Engineer: The binder covers a stretch of the target's strands, along with adjoining loops and the edge of a helix. The target is a VOC domain-containing protein, and the binder is a 93-residue minibinder.

Target sequence: MNYDNFFYPAEDLDESKKFYNEVLELPIKFDFSQKGMIAFNVGNEEAAIIIKDKQKFPDIQPSVWIEVENVQTTYEKLLKKNVKFRSKPFKIPTGWVVELYDPSGNIIGITDYNTE

Starting binder sequence: SKSRLERAVERLIDEAEDVLANTPRITRAAKIVQEIKDALAAGDKQKVGEKVVKLLRNLSVKAMPPELKAAFEEAVEVLEEGGLVKGARRLLN

Structure prediction before any mutation:
Amino acid sequence: MNYDNFFYPAEDLDESKKFYNEVLELPIKFDFSQKGMIAFNVGNEEAAIIIKDKQKFPDIQPSVWIEVENVQTTYEKLLKKNVKFRSKPFKIPTGWVVELYDPSGNIIGITDYNTE
Amino acid sequence: SKSRLERAVERLIDEAEDVLANTPRITRAAKIVQEIKDALAAGDKQKVGEKVVKLLRNLSVKAMPPELKAAFEEAVEVLEEGGLVKGARRLLN
Repeated sequence: MNYDNFFYPAEDLDESKKFYNEVLELPIKFDFSQKGMIAFNVGNEEAAIIIKDKQKFPDIQPSVWIEVENVQTTYEKLLKKNVKFRSKPFKIPTGWVVELYDPSGNIIGITDYNTE
Repeated sequence: SKSRLERAVERLIDEAEDVLANTPRITRAAKIVQEIKDALAAGDKQKVGEKVVKLLRNLSVKAMPPELKAAFEEAVEVLEEGGLVKGARRLLN
């Protein structure tokens, strides 16, 4: 398992962009501002901080995303442990994803890179 | 006025950004989209072609929404006509 990315809501995307890029001095990894999303590099980490505009994505909540070798295998293992999932695993253009809740209701995302 | 290449690549960027912004996991493919944007802004047509092919190789064609697939088809056609990529159309099948 490795960290994939960290997602945070932005109430005002331009204000948040200035905070991460200018106040925290984090370099921009990619800028999809017109689509309501911006990512920042943190040191030499592959994982990025990604902010999403709450106006465009009203259901966005803070989440940590974790890369696994295979989402379906991880899903089945955790389901046997009575973990609560937001949905069954589903395919996106970059691989498979599933979201789960910890005991406090925090969202944890699980993803892989299996594009087949 | 914008060239046919610029319009096709801009459409591809827009469709790819839309798809990737609406998925929870995007960093590797999104970085490639940013590289296409930077190359296009720099007028580096050869790098635009290389990065478009790289992006296509990092996405599942079967999971691609029809609008994104159509944008790839147009961009690849224009890039092949300009001699900037070769044999990339086969990646869309």

Analyst: That surface mixes aromatic and aliphatic side chains with charged ones, and the binder meets it mainly through its first two helices and two loops. None of these binders has been made or tested, so structures and outcomes alike are computed.

Engineer: The starting sequence is our first working design. Is its Gln34Lys variant worse at binding?

Analyst: Yes, it is predicted to be worse. Gln34, on binder helix 2, rests against target Phe30 and hydrogen-bonds to the backbone of target Asp31. The variant cannot be placed reliably on the target, so what lysine does instead is unknown.

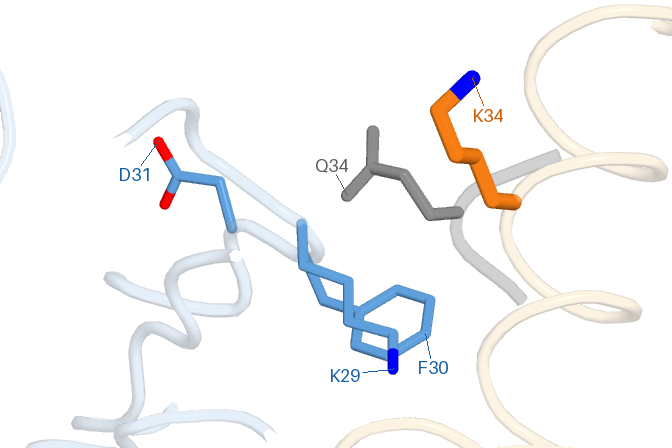
Gln34Lys beside target Lys29, Phe30 and Asp31, with the old side chain gray, the new one orange and target residues blue. Each close-up shows one of several predicted models, with close polar atoms joined by dashes; the text goes by what most predictions agree on, which may be fewer bonds.

Engineer: Would Glu17Asp make the binder hold the target any differently?

Analyst: Yes, far more weakly, by prediction. Glu17, on binder helix 1, lies against target Phe32 and Lys35. Aspartate keeps the charge but is one carbon shorter, so reach may matter, though there is no dependable model of this complex to confirm it.

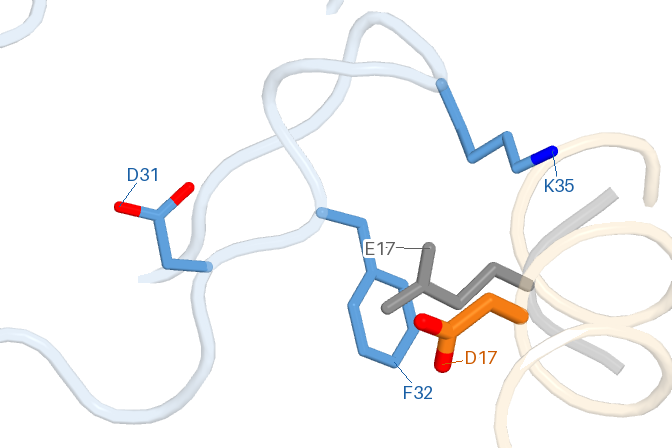
Glu17Asp with target Asp31, Phe32 and Lys35.

Engineer: Is the binder improved by Glu17Phe?

Analyst: It appears not; predicted binding worsens. Again the bound arrangement is uncertain. Phenylalanine removes a negative charge beside target Lys35, which is a plausible cost.

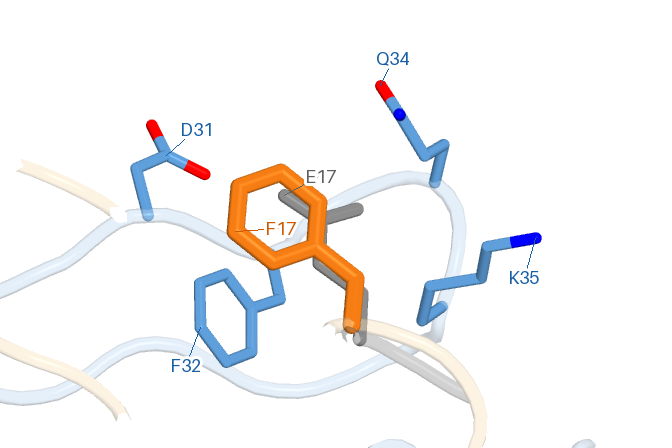
Glu17Phe near target Asp31, Phe32, Gln34 and Lys35.

Engineer: I'm curious whether Arg25Ala leaves the target more firmly bound.

Analyst: Yes, far more firmly in the predictions, and it becomes the working design. Arg25, in the loop between binder helices 1 and 2, forms a salt bridge with target Asp4 and hydrogen bonds with target Thr111 and Tyr113. Alanine gives those up, keeps the backbone hydrogen bond to target Thr94, and sits against target Trp65 and Thr111. Perhaps confining a long, charged side chain here costs more than its polar contacts repay, whereas a methyl group fits easily beside the aromatic ring.

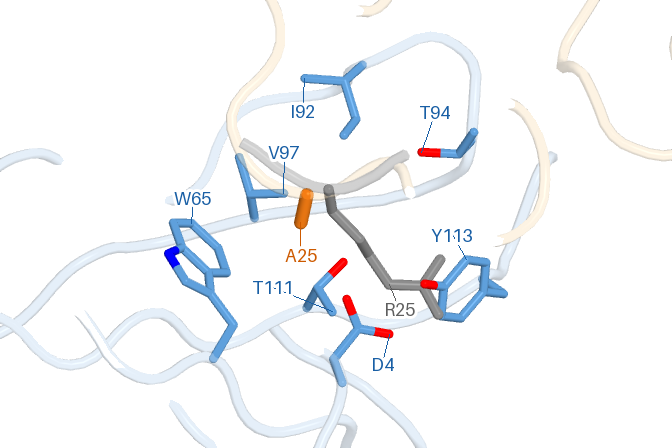
Arg25Ala among target Asp4, Trp65, Thr94, Thr111 and Tyr113.

Engineer: Tell me if adding Asp14Glu compromises binding.

Analyst: No, predicted binding is intact, though no better, so the working design stays. Either acid at this helix 1 position forms a salt bridge with target Lys35, whose flexible side chain can presumably accommodate both lengths.

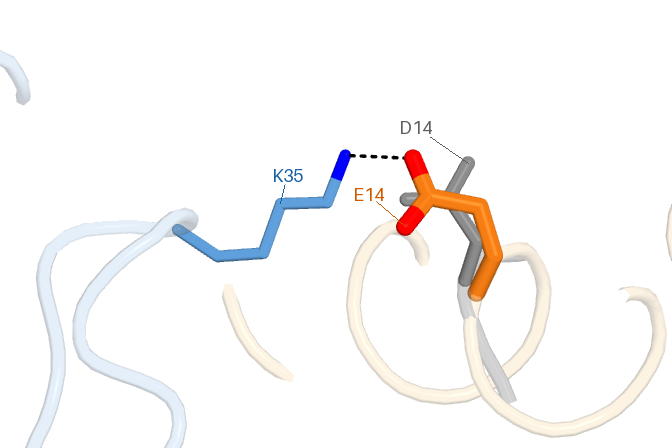
Asp14Glu with target Lys35.

Engineer: Is the Asn22Ile variant a worse binder than the working design?

Analyst: Yes, it is computed to be worse. Asn22, at the end of binder helix 1, only grazes target Phe57. Isoleucine makes fuller contact with that ring, and binder Ile26 and Thr27 gain contacts too, so the contacts don't explain the decline.

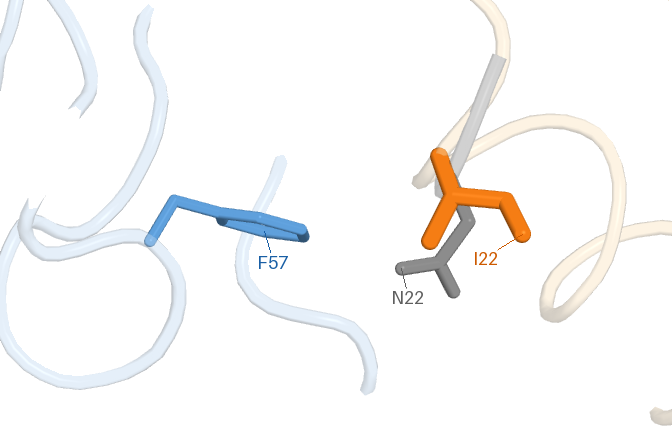
Asn22Ile beside target Phe57.

Engineer: Would Gln34Leu change how well the target is bound?

Analyst: Yes, binding is expected to weaken. Leucine still touches target Phe30, but its side chain cannot hydrogen-bond to the backbone of target Asp31. Since lysine also fares worse, glutamine's neutral amide seems well matched to this strand.

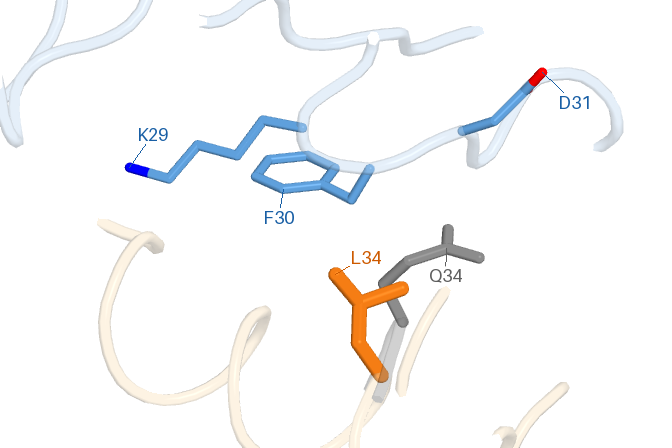
Gln34Leu with target Lys29, Phe30 and Asp31.

Engineer: Does Ala30Gly improve the binder?

Analyst: It appears so; predicted binding strengthens, and the substitution joins Arg25Ala in the working design. Ala30, on binder helix 2, presses against target Phe30 and Phe32, which glycine hardly reaches. Meanwhile binder Thr27 gains hydrogen bonds to target Asp4, and binder Pro24 meets target Ile92. Glycine usually destabilizes a helix, but removing the methyl group may let its neighbours settle better on the target.

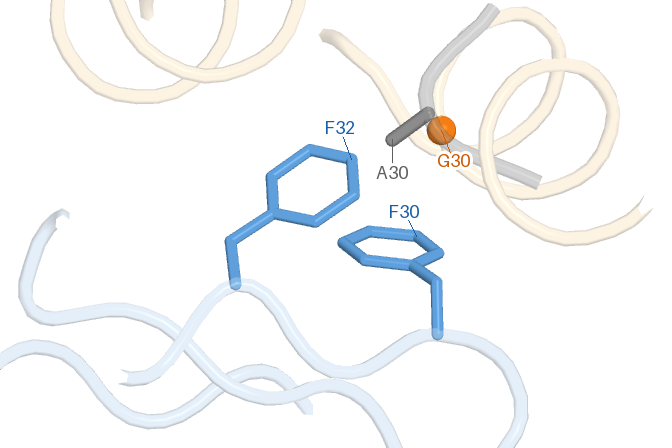
Ala30Gly beside target Phe30 and Phe32.

Engineer: I wonder whether Glu17Phe, made in this new working design, gives a firmer hold.

Analyst: No, the predicted hold is far weaker. Phenylalanine keeps glutamate's contact with target Phe32 but loses the one with target Lys35. Together with the aspartate variant, this suggests that the position needs both length and negative charge.

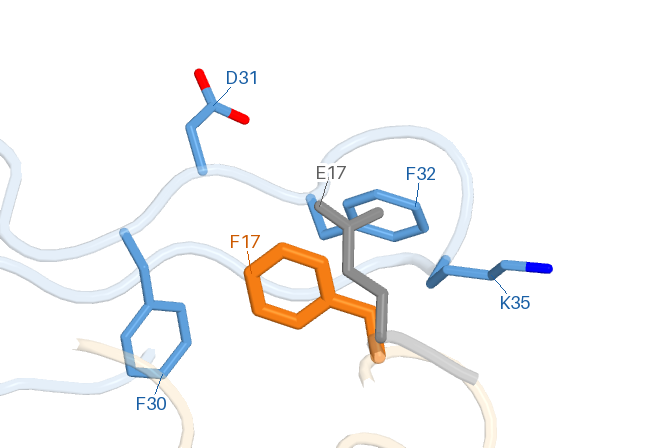
Glu17Phe with target Phe30, Asp31, Phe32 and Lys35.

Engineer: Tell me whether Gly30Trp harms binding.

Analyst: Yes, modelled binding suffers badly. Tryptophan lies against target Lys29 and Phe30, where glycine offers little, but binder Pro24, Ala25 and Thr27 lose their packing against target Ile92, Trp65 and Asp4, respectively. The large ring probably shifts the neighbouring stretch of the binder.

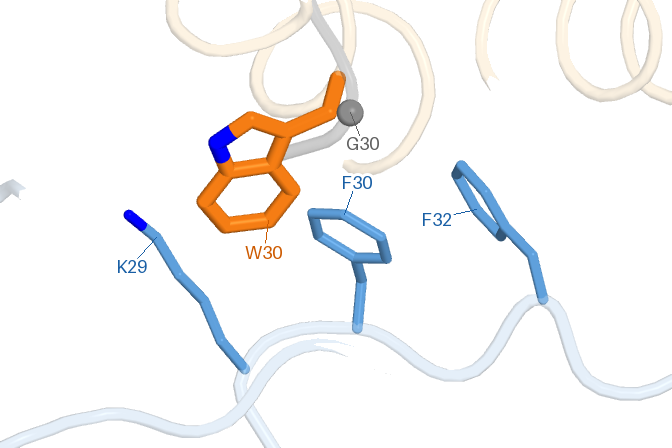
Gly30Trp near target Lys29, Phe30 and Phe32.

Engineer: Does the Gly30Val variant bind worse than the working design?

Analyst: Yes, worse by prediction. Valine restores packing against target Phe30 and Phe32, yet binder Thr27 loses its hydrogen bond to the backbone of target Asp4. Alanine, valine and tryptophan all trail glycine, which suggests that room at binder position 30 is worth more than direct contact.

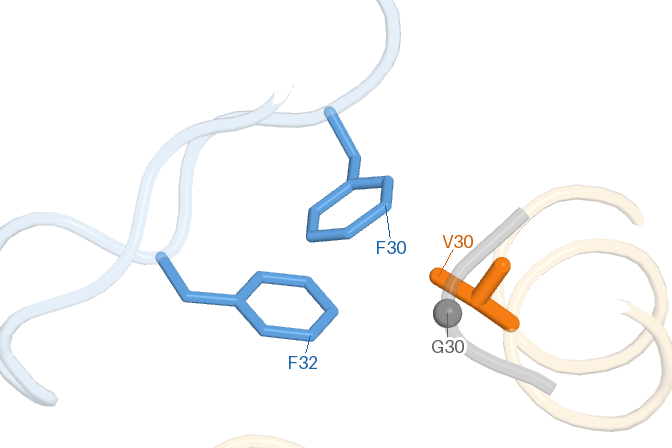
Gly30Val with target Phe30 and Phe32.

Engineer: Would the binder bind any differently with Thr27Asn?

Analyst: No, essentially no differently in the predictions, so threonine stays. Thr27, at the start of binder helix 2, hydrogen-bonds to both the side chain and backbone of target Asp4. Asparagine keeps the bond to that backbone and adds others to target Glu46 and Lys29. One small polar residue can apparently stand in for another, even with some rearranged contacts in the binder's loop.

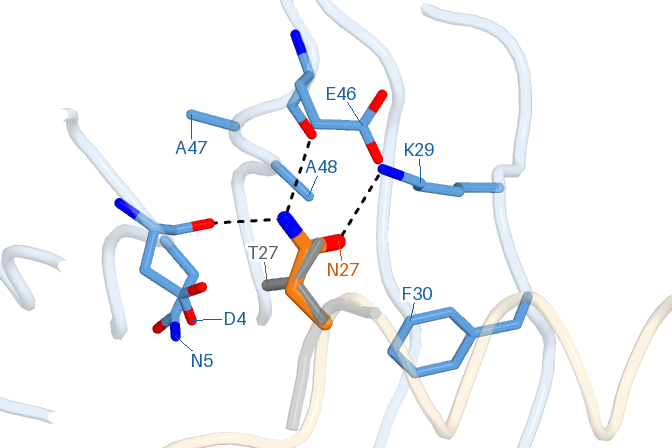
Thr27Asn among target Asp4, Asn5, Lys29 and Glu46.

Engineer: Is Arg28Met an improvement?

Analyst: It appears not; computed binding worsens. Arg28, on binder helix 2, forms a salt bridge with target Glu67, lies against target Tyr113 and hydrogen-bonds to it through the binder's backbone. Methionine is long but uncharged, loses these contacts and merely brushes target Glu46.

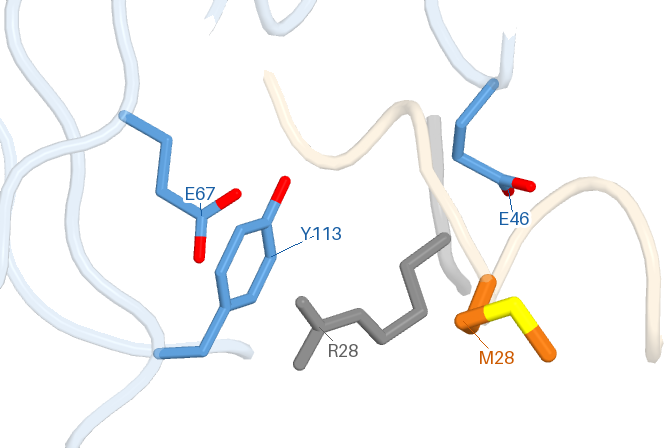
Arg28Met with target Glu46, Glu67 and Tyr113.

Engineer: I'd like to know whether Thr27Phe holds the target more firmly than the working design does.

Analyst: No, much less firmly, as modelled. The ring touches target Asp4, Asn5, Glu46 and Tyr113, but threonine's hydrogen bonds are gone. A bulky nonpolar group probably suits these largely polar surroundings poorly, shielding them from water without offering a bonding partner.

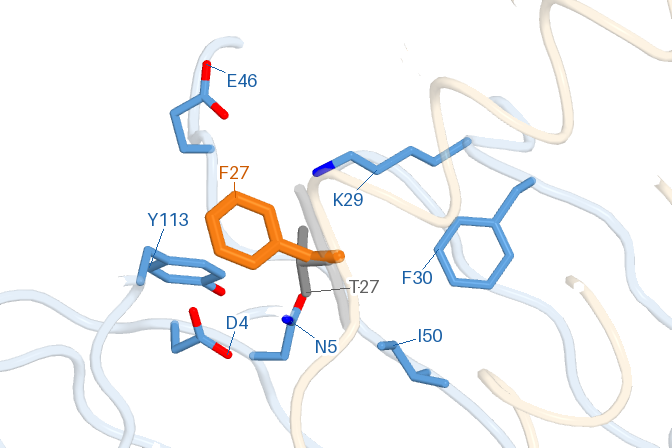
Thr27Phe among target Asp4, Asn5, Glu46 and Tyr113.

Engineer: Tell me if Arg28Gln compromises binding.

Analyst: Yes, it is predicted to. Glutamine only skims target Glu46 and Tyr113, and the salt bridge to target Glu67 disappears. Neither a polar nor a nonpolar neutral residue matches arginine, so its positive charge, and perhaps its reach, seem to matter.

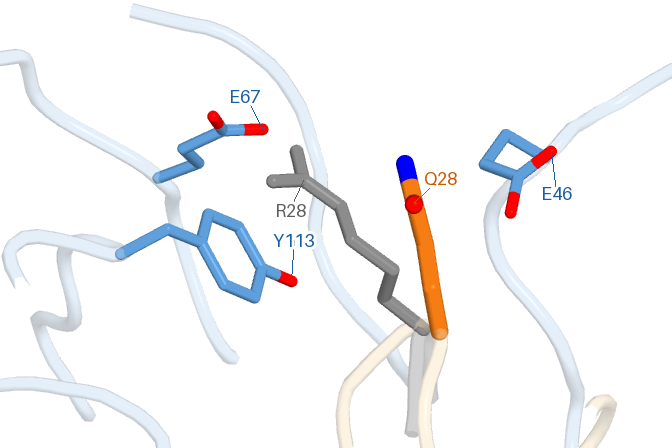
Arg28Gln near target Glu46, Glu67 and Tyr113.

Engineer: Is the Thr27Met variant worse at binding than the working design?

Analyst: Yes, far worse in the predictions. Methionine touches target Asp4, Lys29, Ala47 and Ala48 but makes none of threonine's hydrogen bonds. As with phenylalanine, binder Arg28 also loses its backbone hydrogen bond to target Tyr113. Given that asparagine is tolerated, extra packing seems a poor trade for polar bonding here.

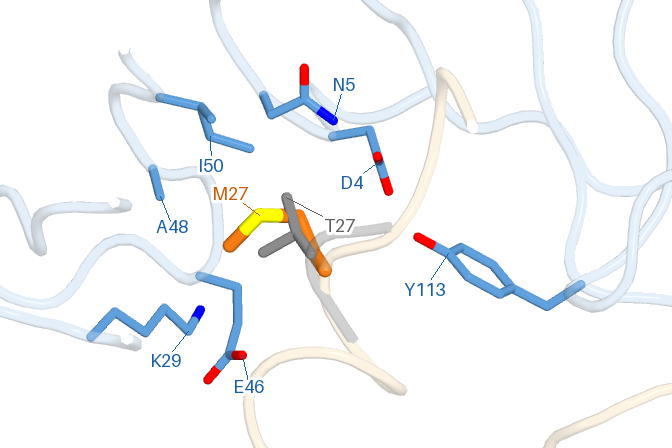
Thr27Met with target Asp4, Lys29 and Ala48.

Engineer: Would Leu59Trp make any difference to binding?

Analyst: Yes, it is expected to be much weaker. Leu59, in the loop after binder helix 3, nestles against target Pro93 and Thr94. Tryptophan keeps only the proline contact, and binder Pro24 loses touch with target Ile92. The rigid ring may be too large to follow this target loop.

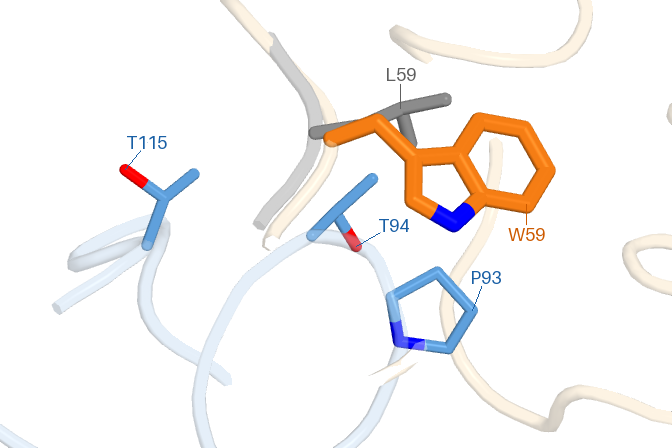
Leu59Trp beside target Pro93, Thr94 and Thr115.

Engineer: Is the binder improved by Asn58Leu?

Analyst: It appears not; predicted binding is about the same. Asn58, on binder helix 3, has only glancing contact with target Pro93, Thr94 and Thr115. Leucine reaches target Tyr113, while binder Ala25 loses its backbone hydrogen bond to target Thr94. Gains and losses may cancel, and the substitution is not kept.

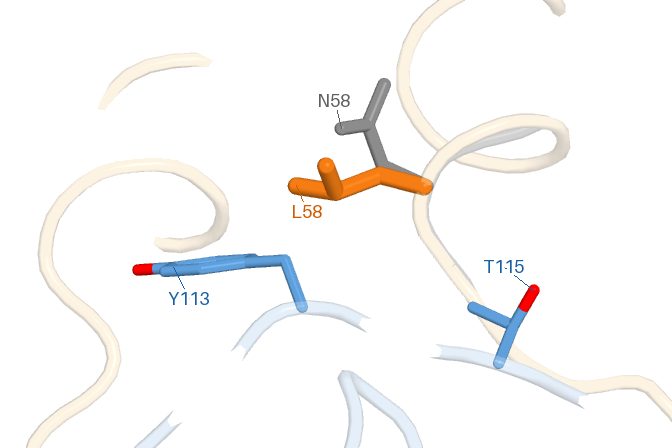
Asn58Leu with target Tyr113 and Thr115.

Engineer: Which design ranks highest overall?

Analyst: The Arg25Ala + Ala30Gly variant, which is predicted to bind far better than the starting design and has a confidently modelled interface.

Its sequence: SKSRLERAVERLIDEAEDVLANTPAITRAGKIVQEIKDALAAGDKQKVGEKVVKLLRNLSVKAMPPELKAAFEEAVEVLEEGGLVKGARRLLN

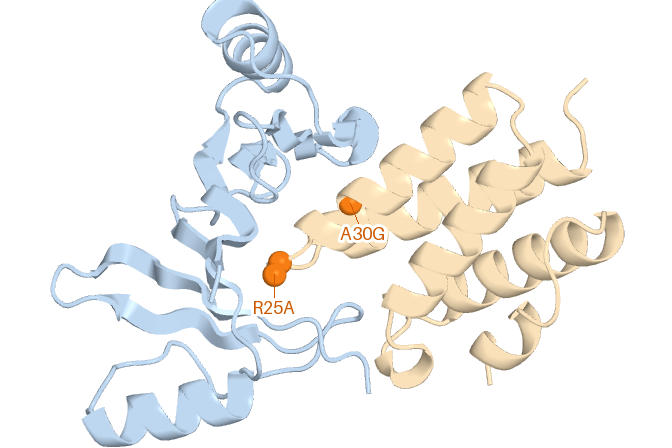
The whole final complex, with the target pale blue, the binder pale orange and the side chains that differ from the start as orange spheres.

Engineer: What does this target want from a binder, then?

Analyst: The predictions favor small residues at two binder positions: alanine at 25, against target Trp65 and Thr111, and glycine at 30, opposite target Phe30 and Phe32. Between them, they favor a small hydrogen-bonding residue at 27, threonine or asparagine, facing target Asp4, and arginine at 28 to pair with target Glu67. Arginine is thus favored at one position and disfavored at another, although it forms a salt bridge at both.

Further out on the binder, they favor glutamate at 17 beside target Phe32 and Lys35, glutamine at 34 for the backbone of target Asp31, and leucine at 59 against target Pro93 and Thr94. Binder positions 14 and 58 each tolerate the one alternative tried.

They argue against bulk at binder positions 30 and 59, large nonpolar residues at 27, isoleucine at 22, a shorter acid at 17, and removing the charge at 17 or 28. On this surface, added hydrophobic contact alone is a poor guide to stronger predicted binding.